A binder for this site on the putative tellurium resistance protein from Gordonia has to reconcile two kinds of chemistry. It must cover aromatic and aliphatic side chains while accommodating nearby carboxylates and amides, which are costly to remove from water without new hydrogen-bonding partners.

The target sequence was: MSAMDPPATVTSVTFGIGWDGVSAGGRAGLDLDLSAFALDAAGAIVSDQHFVFFNNAMSPERAIVHAGLPSAQFQETMTVHTGQLGSSVRRVVVGVTAYNGEGNFGRFSGGHIAVSDSVGGQLADYDLYLHMAGALAVAYGEVYRDGGGWRFRALGERFDSLGAMAATYGVNV

The starting design was a 77-residue minibinder: SLNTFVRLSYQRLESPELQRIKSKHPEIFDEYEKQVLELIEEYVESGDMTPDEFQGEAKRIMKELQAKNREAEAKAQ

Modelled complex:
């Protein structure tokens, strides 16, 4: 993973993913989704509605937004507006999931996730394909409170599935 | 307690996005609602569906809704 080391404060961080919808020699392509988990100081989801993904596209305070916005670069985005987050939220973890079990990341090419701040520019750039073979979900990065502001850091924790990742962050699965 | 995946699927039906679709294309919304409720019933009653299988099916149904809505919006231009 390529990560930005400077501990710059962040304001509105967007995770964007794009991928080839058709794998070589396969049926319809890999089906990916972005997920966000807004966590308290204990590392647990602050509420069900703070688990943001395709089936719950916006957190209650409108701080975390999942969008399937078409663009030349991305098929899905997850945006975290740090200034809108309630005080109980200490971290927001963003990850990617492959659905339907058949689409492990090792069988597609051209997968890309980019992380950027609306003011500060690019924070990270990942090859979705290279380090995810055998995993169905990965927590890629997070924003977290530090020094009165918010910072970004890269993660890389692999999970067997969305359910496993969600359970790790205290979602009732 | 109630599974979060199930609770969020119910709540999505009341989301602003889905309510806009219901207002503009009620037949598309009605089909989606039926499929979601049937999926939830199967998941709760059968015991044979894992949480990850549930979300996979939920996403397939959502993508179908989105495609139908895009097509309907294009015709209304």
């Amino acid at each position: 993973m390529s990560a930005m080391d400077p501990p710059a404060t962040v304001t509105s961080v967007t995770f964007g993913i794009g991928w080839d919808g058709v794998s070589a020699g396969g049926r319809a392509g890999l089906d990916l989704d972005l997920s966000a988990f807004a966590l308290d100081a204990a590392g647990a989801i602050v509420s069900d509605q703070h688990f943001v993904f395709f089936n719950n596209a916006m957190s209650p305070e409108r701080a975390i937004v999942h969008a399937g916005l078409p663009s030349a670069q991305f098929q899905e985005t997850m945006t975290v507006h740090t200034g809108q987050l309630g005080s109980s939220v200490r971290r927001v973890v963003v990850g990617v999931t492959a659905y339907n079990g058949e689409g492990n990341f090792g069988r597609f090419s051209g997968g890309h996730i980019a992380v950027s701040d609306s003011v500060g520019g690019q924070l990270a750039d990942y090859d979705l394909y290279l380090h995810m073979a055998g995993a169905l979900a990965v927590a890629y990065g997070e924003v977290y409170r530090d020094g009165g502001g918010w910072r970004f850091r890269a993660l890389g924790e692999r999970f067997d599935s969305l359910g496993a990742m969600a359970a790790t962050y205290g979602v009732n699965v | 307690s109630l599974n979060t995946f199930v609770r969020l699927s119910y709540q999505r039906l009341e989301s602003p996005e889905l309510q806009r679709i219901k207002s503009k294309h009620p037949e598309i919304f009605d089909e989606y609602e039926k499929q979601v409720l049937e999926l939830i019933e199967e998941y709760v009653e059968s015991g044979d569906m894992t949480p990850d299988e549930f979300q996979g099916e939920a996403k397939r149904i959502m993508k179908e809704l989105q495609a139908k809505n895009r097509e309907a919006e294009a015709k209304a231009q």

Helix 1 of the binder lay against the target's Asp48, Phe51, Phe53 and C-terminus, while helix 4 met the target's Asp31, Phe54, Tyr99 and the segment from Ser161 to Gly163. All structures and effects on binding were computed, with none measured experimentally.

## Trial 1

The starting design first received F5L+D52I+G56D. Binder Phe5 had rested against target Phe51, Leu162 and Val173. Binder Asp52 had hydrogen-bonded to target Ser161 and the backbone of Leu162 and Gly163, while Gly56 grazed target Tyr99 and Asn100.

The combination was predicted to be very harmful and was dropped. Leu5 made no lasting contact, Ile52 touched target Ser161 without hydrogen bonding, and Asp56 met target Tyr99. Lost packing and lost polar bonds may both have contributed.

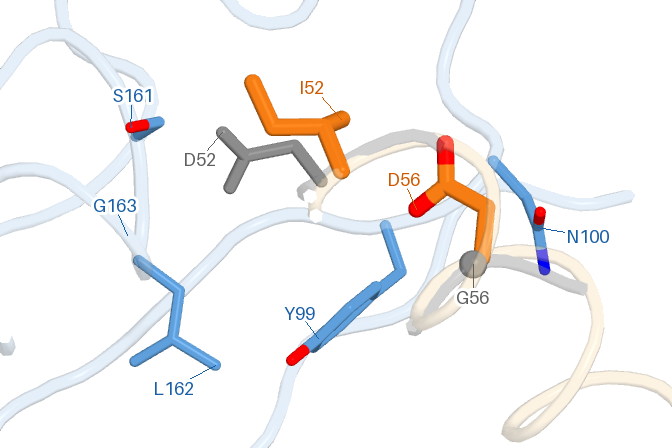
D52I+G56D beside target Tyr99, Ser161 and Gly163, with old side chains in gray, new ones in orange and target residues in blue. The close-ups each come from a single predicted structure, whose polar contacts are dashed; the discussion ignores those that don't recur across predictions.

## Trial 2

K59Y replaced a binder lysine that formed salt bridges with target Asp31, Asp33 and Glu76, bonded to the Leu32 backbone, and lay against Phe54 and Tyr99.

This substitution was predicted to be helpful and was carried forward. Tyr59 gave up the salt bridges but hydrogen-bonded to target Asp31 and stayed against Phe54 and Tyr99. A phenol plausibly suited this mixed patch, offering a ring to the aromatics and a hydroxyl to the carboxylate without the cost of desolvating a cation.

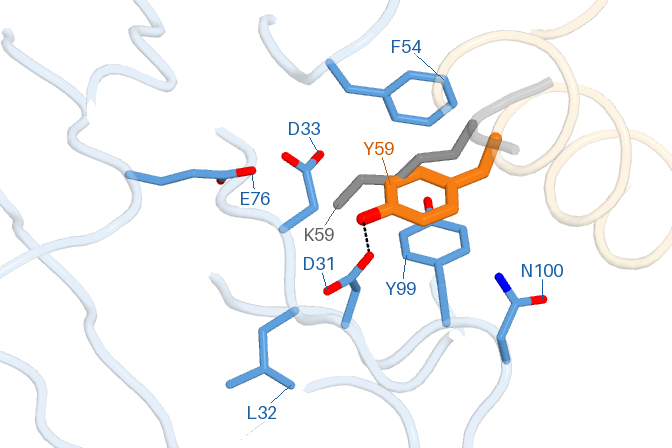
K59Y among target Asp31, Asp33, Phe54, Glu76 and Tyr99.

## Trial 3

D52E lengthened the binder aspartate that, in the best design so far, hydrogen-bonded to target Ser161 and the Gly163 backbone.

The predicted effect was harmful, so aspartate stayed. Glu52 kept the bond to the serine but lost the one to the backbone. The extra methylene probably carried the carboxylate away from the start of a target helix, where free backbone NH groups welcome an acceptor.

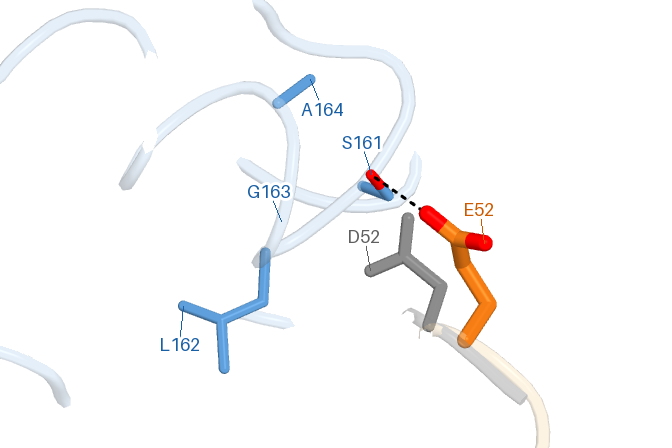
D52E next to target Ser161, Leu162, Gly163 and Ala164.

## Trial 4

N3D+S9F+A58G altered binder Asn3, which lay against target Asn172 and Val173; Ser9, which hydrogen-bonded to target Asn55; and Ala58, which brushed target Phe54 and Asn55.

Together they were predicted to be highly harmful, and none was kept. Asp3 scarcely reached target Asn172, Phe9 met target Asn55 without a hydrogen bond, and Gly58 remained marginal. Binder Tyr59 also exchanged its bond to target Asp31 for one to the Leu32 backbone. No single substitution could be blamed.

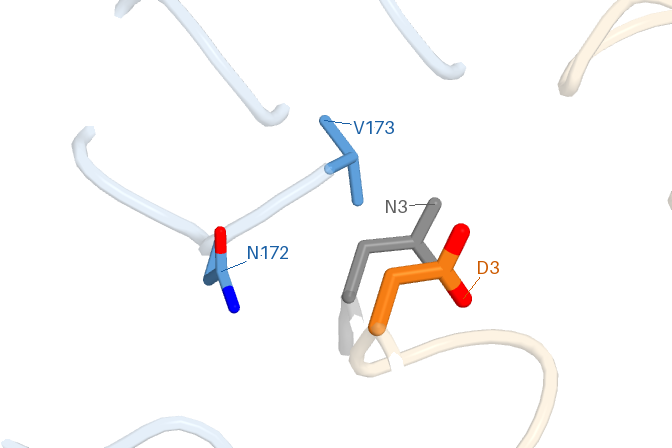
N3D alongside target Asn172 and Val173.

## Trial 5

L8Y placed an aromatic ring where binder Leu8 had nestled against target Phe51, Phe53 and Asn56.

Modelling marked it as very harmful, and leucine was retained. Tyr8 gained hydrogen bonds to the backbone of target Asp48 and Gln49 but left Phe51, and binder Gln11 lost its bond to target Gln49. The bulkier side chain seems to have disturbed its neighbours more than the new bonds could repay.

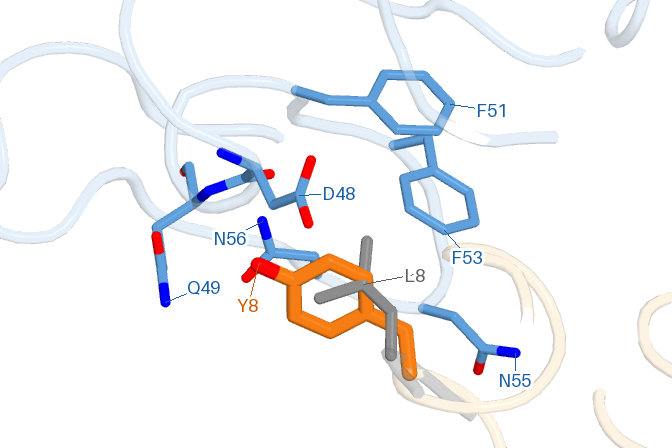
L8Y with target Asp48, Gln49, Phe51, Phe53 and Asn56.

## Trial 6

S9T+Q55R+Y59W changed both contacting helices. Binder Ser9 had bonded to target Asn55, Gln55 had covered target Phe53 and Phe54, and Tyr59 had engaged target Asp31, Phe54 and Tyr99.

The set was predicted to be harmful and was not adopted. Thr9 and Trp59 preserved their predecessors' hydrogen bonds, but Arg55 made only glancing contacts, and binder Asp52 lost its bonds to target Ser161 and Gly163. Disruption around the arginine was a plausible cause, though it was not tested alone.

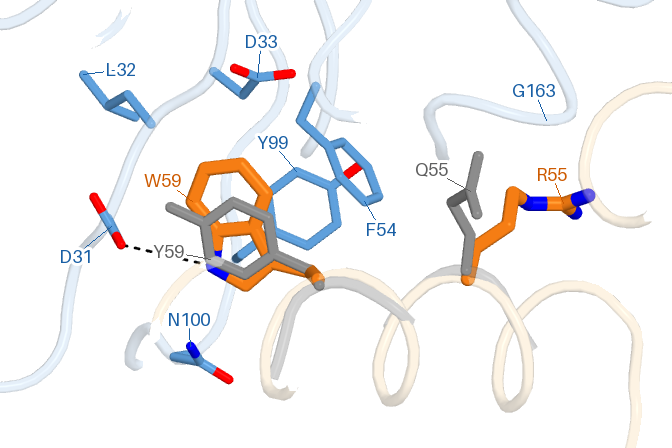
Q55R+Y59W near target Asp31, Phe54, Tyr99 and Gly163.

## Trial 7

L2V+L8M+R12Y involved binder Leu2, which skimmed target Asn172; Leu8, set against target Phe51, Phe53 and Asn56; and Arg12, hydrogen-bonded to target Asn55 and the Phe54 backbone.

These changes were predicted to be harmless but brought no gain, leaving the best design so far unchanged. Val2 stayed peripheral, Met8 contacted target Gln49, Phe53 and Asn56, and Tyr12 leaned on target Asn55. Flexible methionine may have approximated leucine, while a new bond from binder Gln11 to target Asn56 perhaps offset those lost.

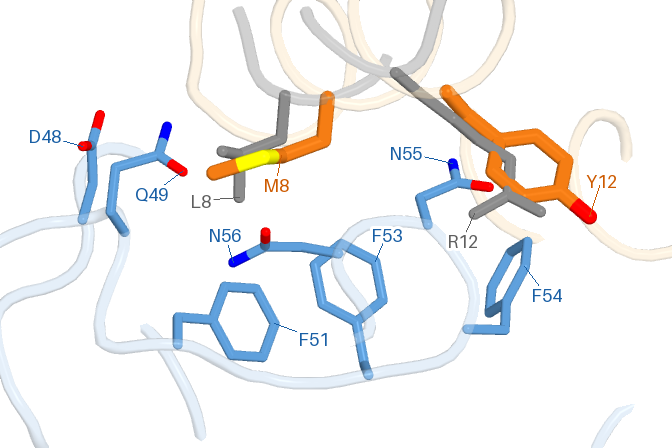
L8M+R12Y beside target Gln49, Phe53, Phe54, Asn55 and Asn56.

## Trial 8

E38A removed a carboxylate from binder helix 3, at a position with no persistent target contact.

The prediction was essentially neutral, and the substitution was not kept. Ala38 likewise stayed clear of the target. The salt bridge between binder Lys63 and target Asp31 disappeared without evident cost, suggesting that it contributed little.

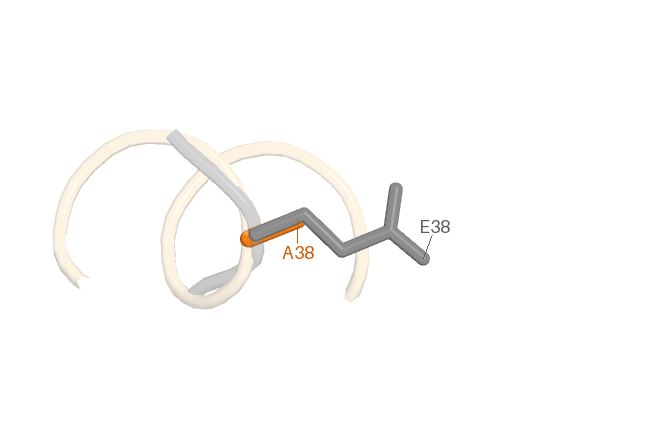
E38A on the binder, with no target residue near enough to be drawn.

## Trial 9

R7K+L8N+Y59F replaced binder Arg7, salt-bridged to target Asp48; Leu8, against target Phe51, Phe53 and Asn56; and Tyr59, hydrogen-bonded to target Asp31.

A strongly harmful effect was predicted, and the variant was discarded. Lys7 held no stable contact, Asn8 touched target Phe53 and Asn55 but not Phe51, and Phe59 kept its aromatic neighbours without the hydrogen bond. Each substitution removed an interaction, so any of them could have contributed.

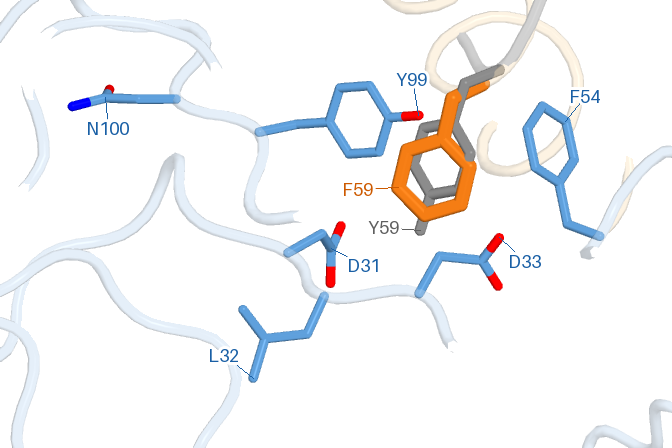
Y59F among target Asp31, Asp33, Phe54 and Tyr99.

## Trial 10

D52L put a similarly shaped hydrocarbon in place of the binder aspartate bonded to target Ser161 and the Gly163 backbone.

It was predicted to be very harmful and was set aside. Leu52 made neither bond and contacted target Leu136 instead. Alongside the milder penalty for glutamate, which kept the serine bond, this implied a need for a precisely placed hydrogen-bond acceptor.

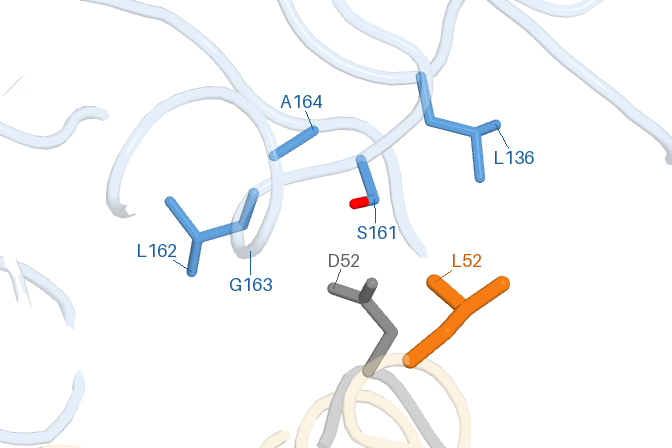
D52L with target Leu136, Ser161, Leu162 and Gly163.

## Trial 11

N3L changed the binder loop residue lying against target Asn172 and Val173.

The calculation indicated a severely harmful effect, so asparagine remained. Leu3 kept only the valine contact, while binder Phe5 lost target Gly163 and binder Gln55 lost target Phe54. These modest shifts did not readily explain so large a penalty, although asparagine may have helped shape the loop entering helix 1.

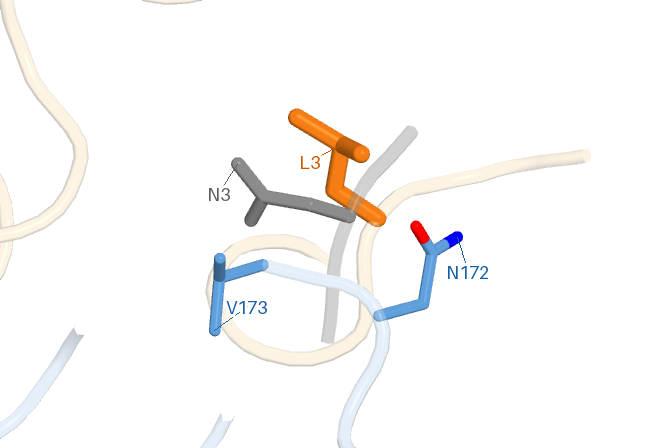
N3L next to target Asn172 and Val173.

## Trial 12

Y59V introduced a small, branched side chain where binder Tyr59 had bonded to target Asp31 and rested on Phe54 and Tyr99.

This was predicted to be highly harmful, and tyrosine was kept. The complex could not be modelled reliably, leaving the new contacts unknown. Valine presumably lacked the reach and polar tip that had let lysine, tyrosine and tryptophan engage both the rings and the carboxylate.

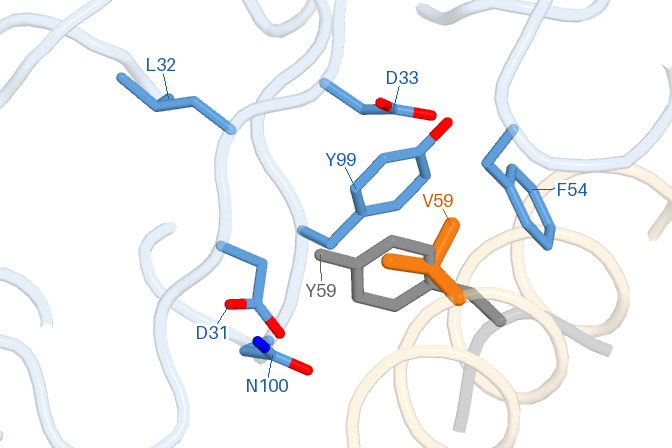
Y59V shown with target Asp31, Phe54 and Tyr99.

## Trial 13

R12K+Q55I+M62L changed three binder residues around target Phe54. Arg12 had hydrogen-bonded to its backbone and to target Asn55, Gln55 had lain against it and target Phe53, and Met62 had also rested on it.

The combination was predicted to be helpful and became the best design so far. Lys12 kept the backbone bond, Leu62 stayed on target Phe54, and Ile55 reached target Leu162 as well as both phenylalanines. Binder Gln11 gained a bond to target Asn56. Replacing an amide with a hydrocarbon in nonpolar surroundings was a reasonable explanation, but the gain could be assigned only to the set.

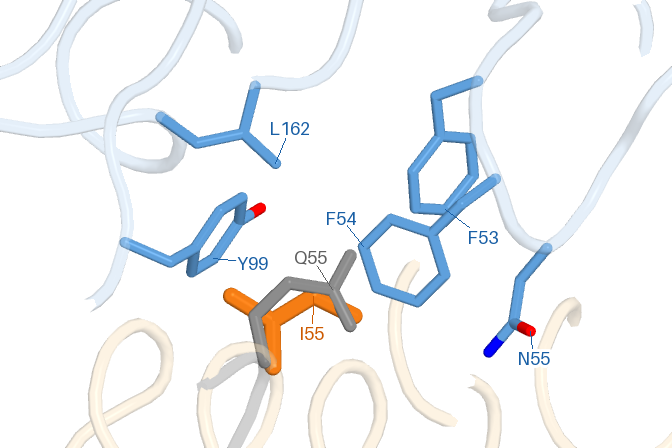
Q55I among target Phe53, Phe54, Tyr99 and Leu162.

## Trial 14

L2Y+T4N+D52E altered binder Leu2, which grazed target Asn172; Thr4, which touched target Asp48 and Val171 and bonded to the Asn172 backbone; and Asp52, the partner of target Ser161 and Gly163.

Predicted to be very harmful, the set was rejected. Tyr2 stayed peripheral, Asn4 retained only target Asp48, and Glu52 again missed the target backbone. Binder Phe5 and Ile55 both lost target Leu162. D52E alone had been less damaging in an earlier background, suggesting an added cost from the N-terminal changes.

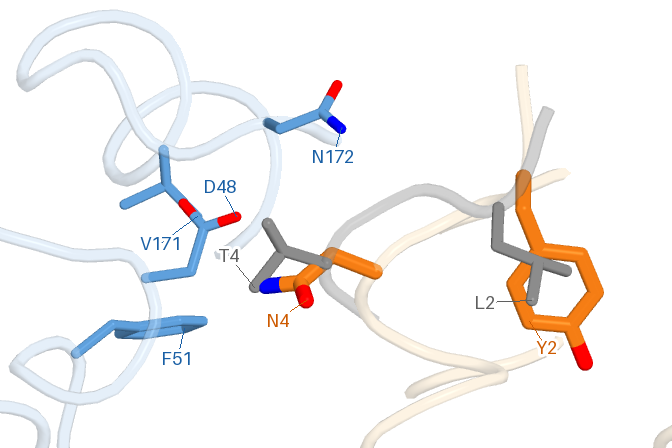
L2Y+T4N near target Asp48, Phe51, Val171 and Asn172.

## Trial 15

T4N was then made alone. Binder Thr4 had contacted target Asp48 and Val171, and bonded to the Asn172 backbone through both its main chain and its hydroxyl.

The substitution was predicted to be strongly harmful, so threonine stayed. Asn4 preserved the packing and the main-chain bond but lost the side-chain bond. Farther away, binder Ile55 lost target Leu162, and binder Tyr59 its bond to target Asp31. The threonine hydroxyl may therefore have helped seat the whole binder.

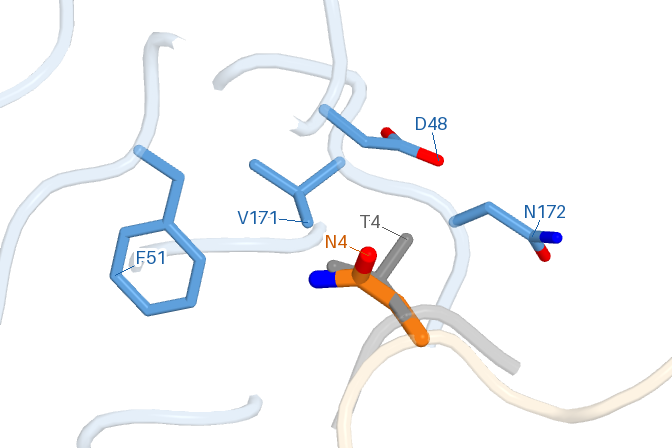
T4N beside target Asp48, Phe51, Val171 and Asn172.

## Trial 16

F5T+R7K+K63Q replaced binder Phe5, set among target Phe51, Leu162, Gly163 and Val173; Arg7, paired with target Asp48; and Lys63, by now only brushing target Asp31 and Glu76.

The predicted effect was severely harmful, and none was adopted. No dependable binding arrangement emerged, so contacts could not explain the result. Loss of the phenyl ring was a likely contributor, although neither this trial nor trial 1 isolated it.

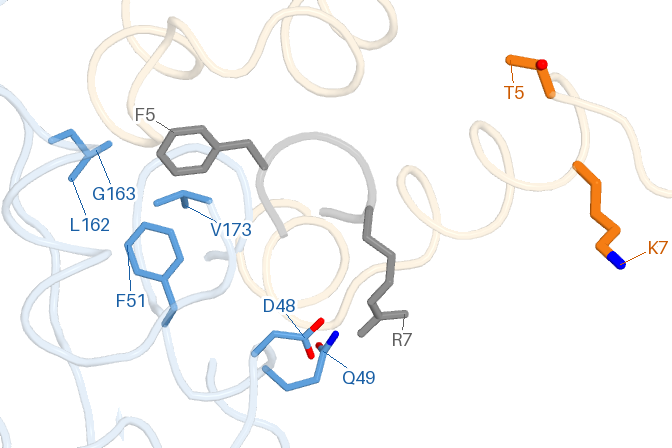
F5T+R7K laid onto the earlier design's pose, with target Asp48, Phe51, Leu162 and Val173.

## The resulting design

The best design overall carried R12K+Q55I+K59Y+M62L. Its interface was modelled with confidence, and it was predicted to bind far better than the starting design.

Its sequence was: SLNTFVRLSYQKLESPELQRIKSKHPEIFDEYEKQVLELIEEYVESGDMTPDEFIGEAYRILKELQAKNREAEAKAQ

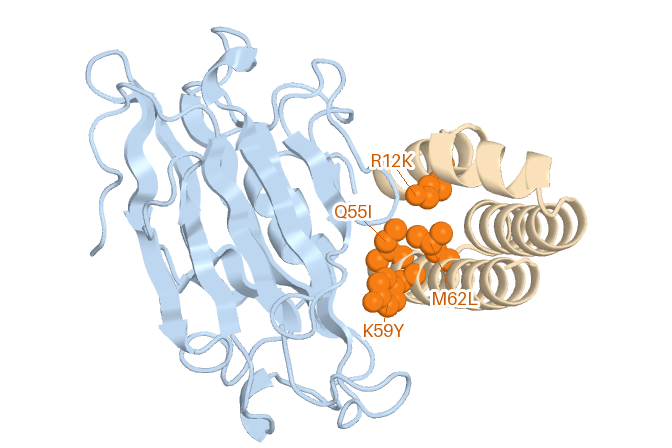
The whole final complex, with the target in pale blue, the binder in pale orange and side chains that differ from the start as orange spheres.

At the binder's N-terminal end, the predictions favored Asn3 and Thr4 against the target's C-terminus, Phe5 among target Phe51, Leu162 and Val173, and a medium-sized nonpolar residue such as Leu8 over target Phe53. On helix 4, they favored the short carboxylate of Asp52 at target Ser161 and Gly163, and the phenol of Tyr59 between target Asp31, Phe54 and Tyr99. Binder Lys12, Ile55 and Leu62 were favored as a group around target Phe54.

The predictions argued against leucine at binder position 3, asparagine at 4, tyrosine at 8, a longer or nonpolar side chain at 52, and a small aliphatic one at 59. Salt bridges to the acidic patch around target Asp31 appeared dispensable. What the modelled site rewarded was close nonpolar cover of its aromatic residues, bordered by hydrogen-bonding groups with just the reach to meet their partners.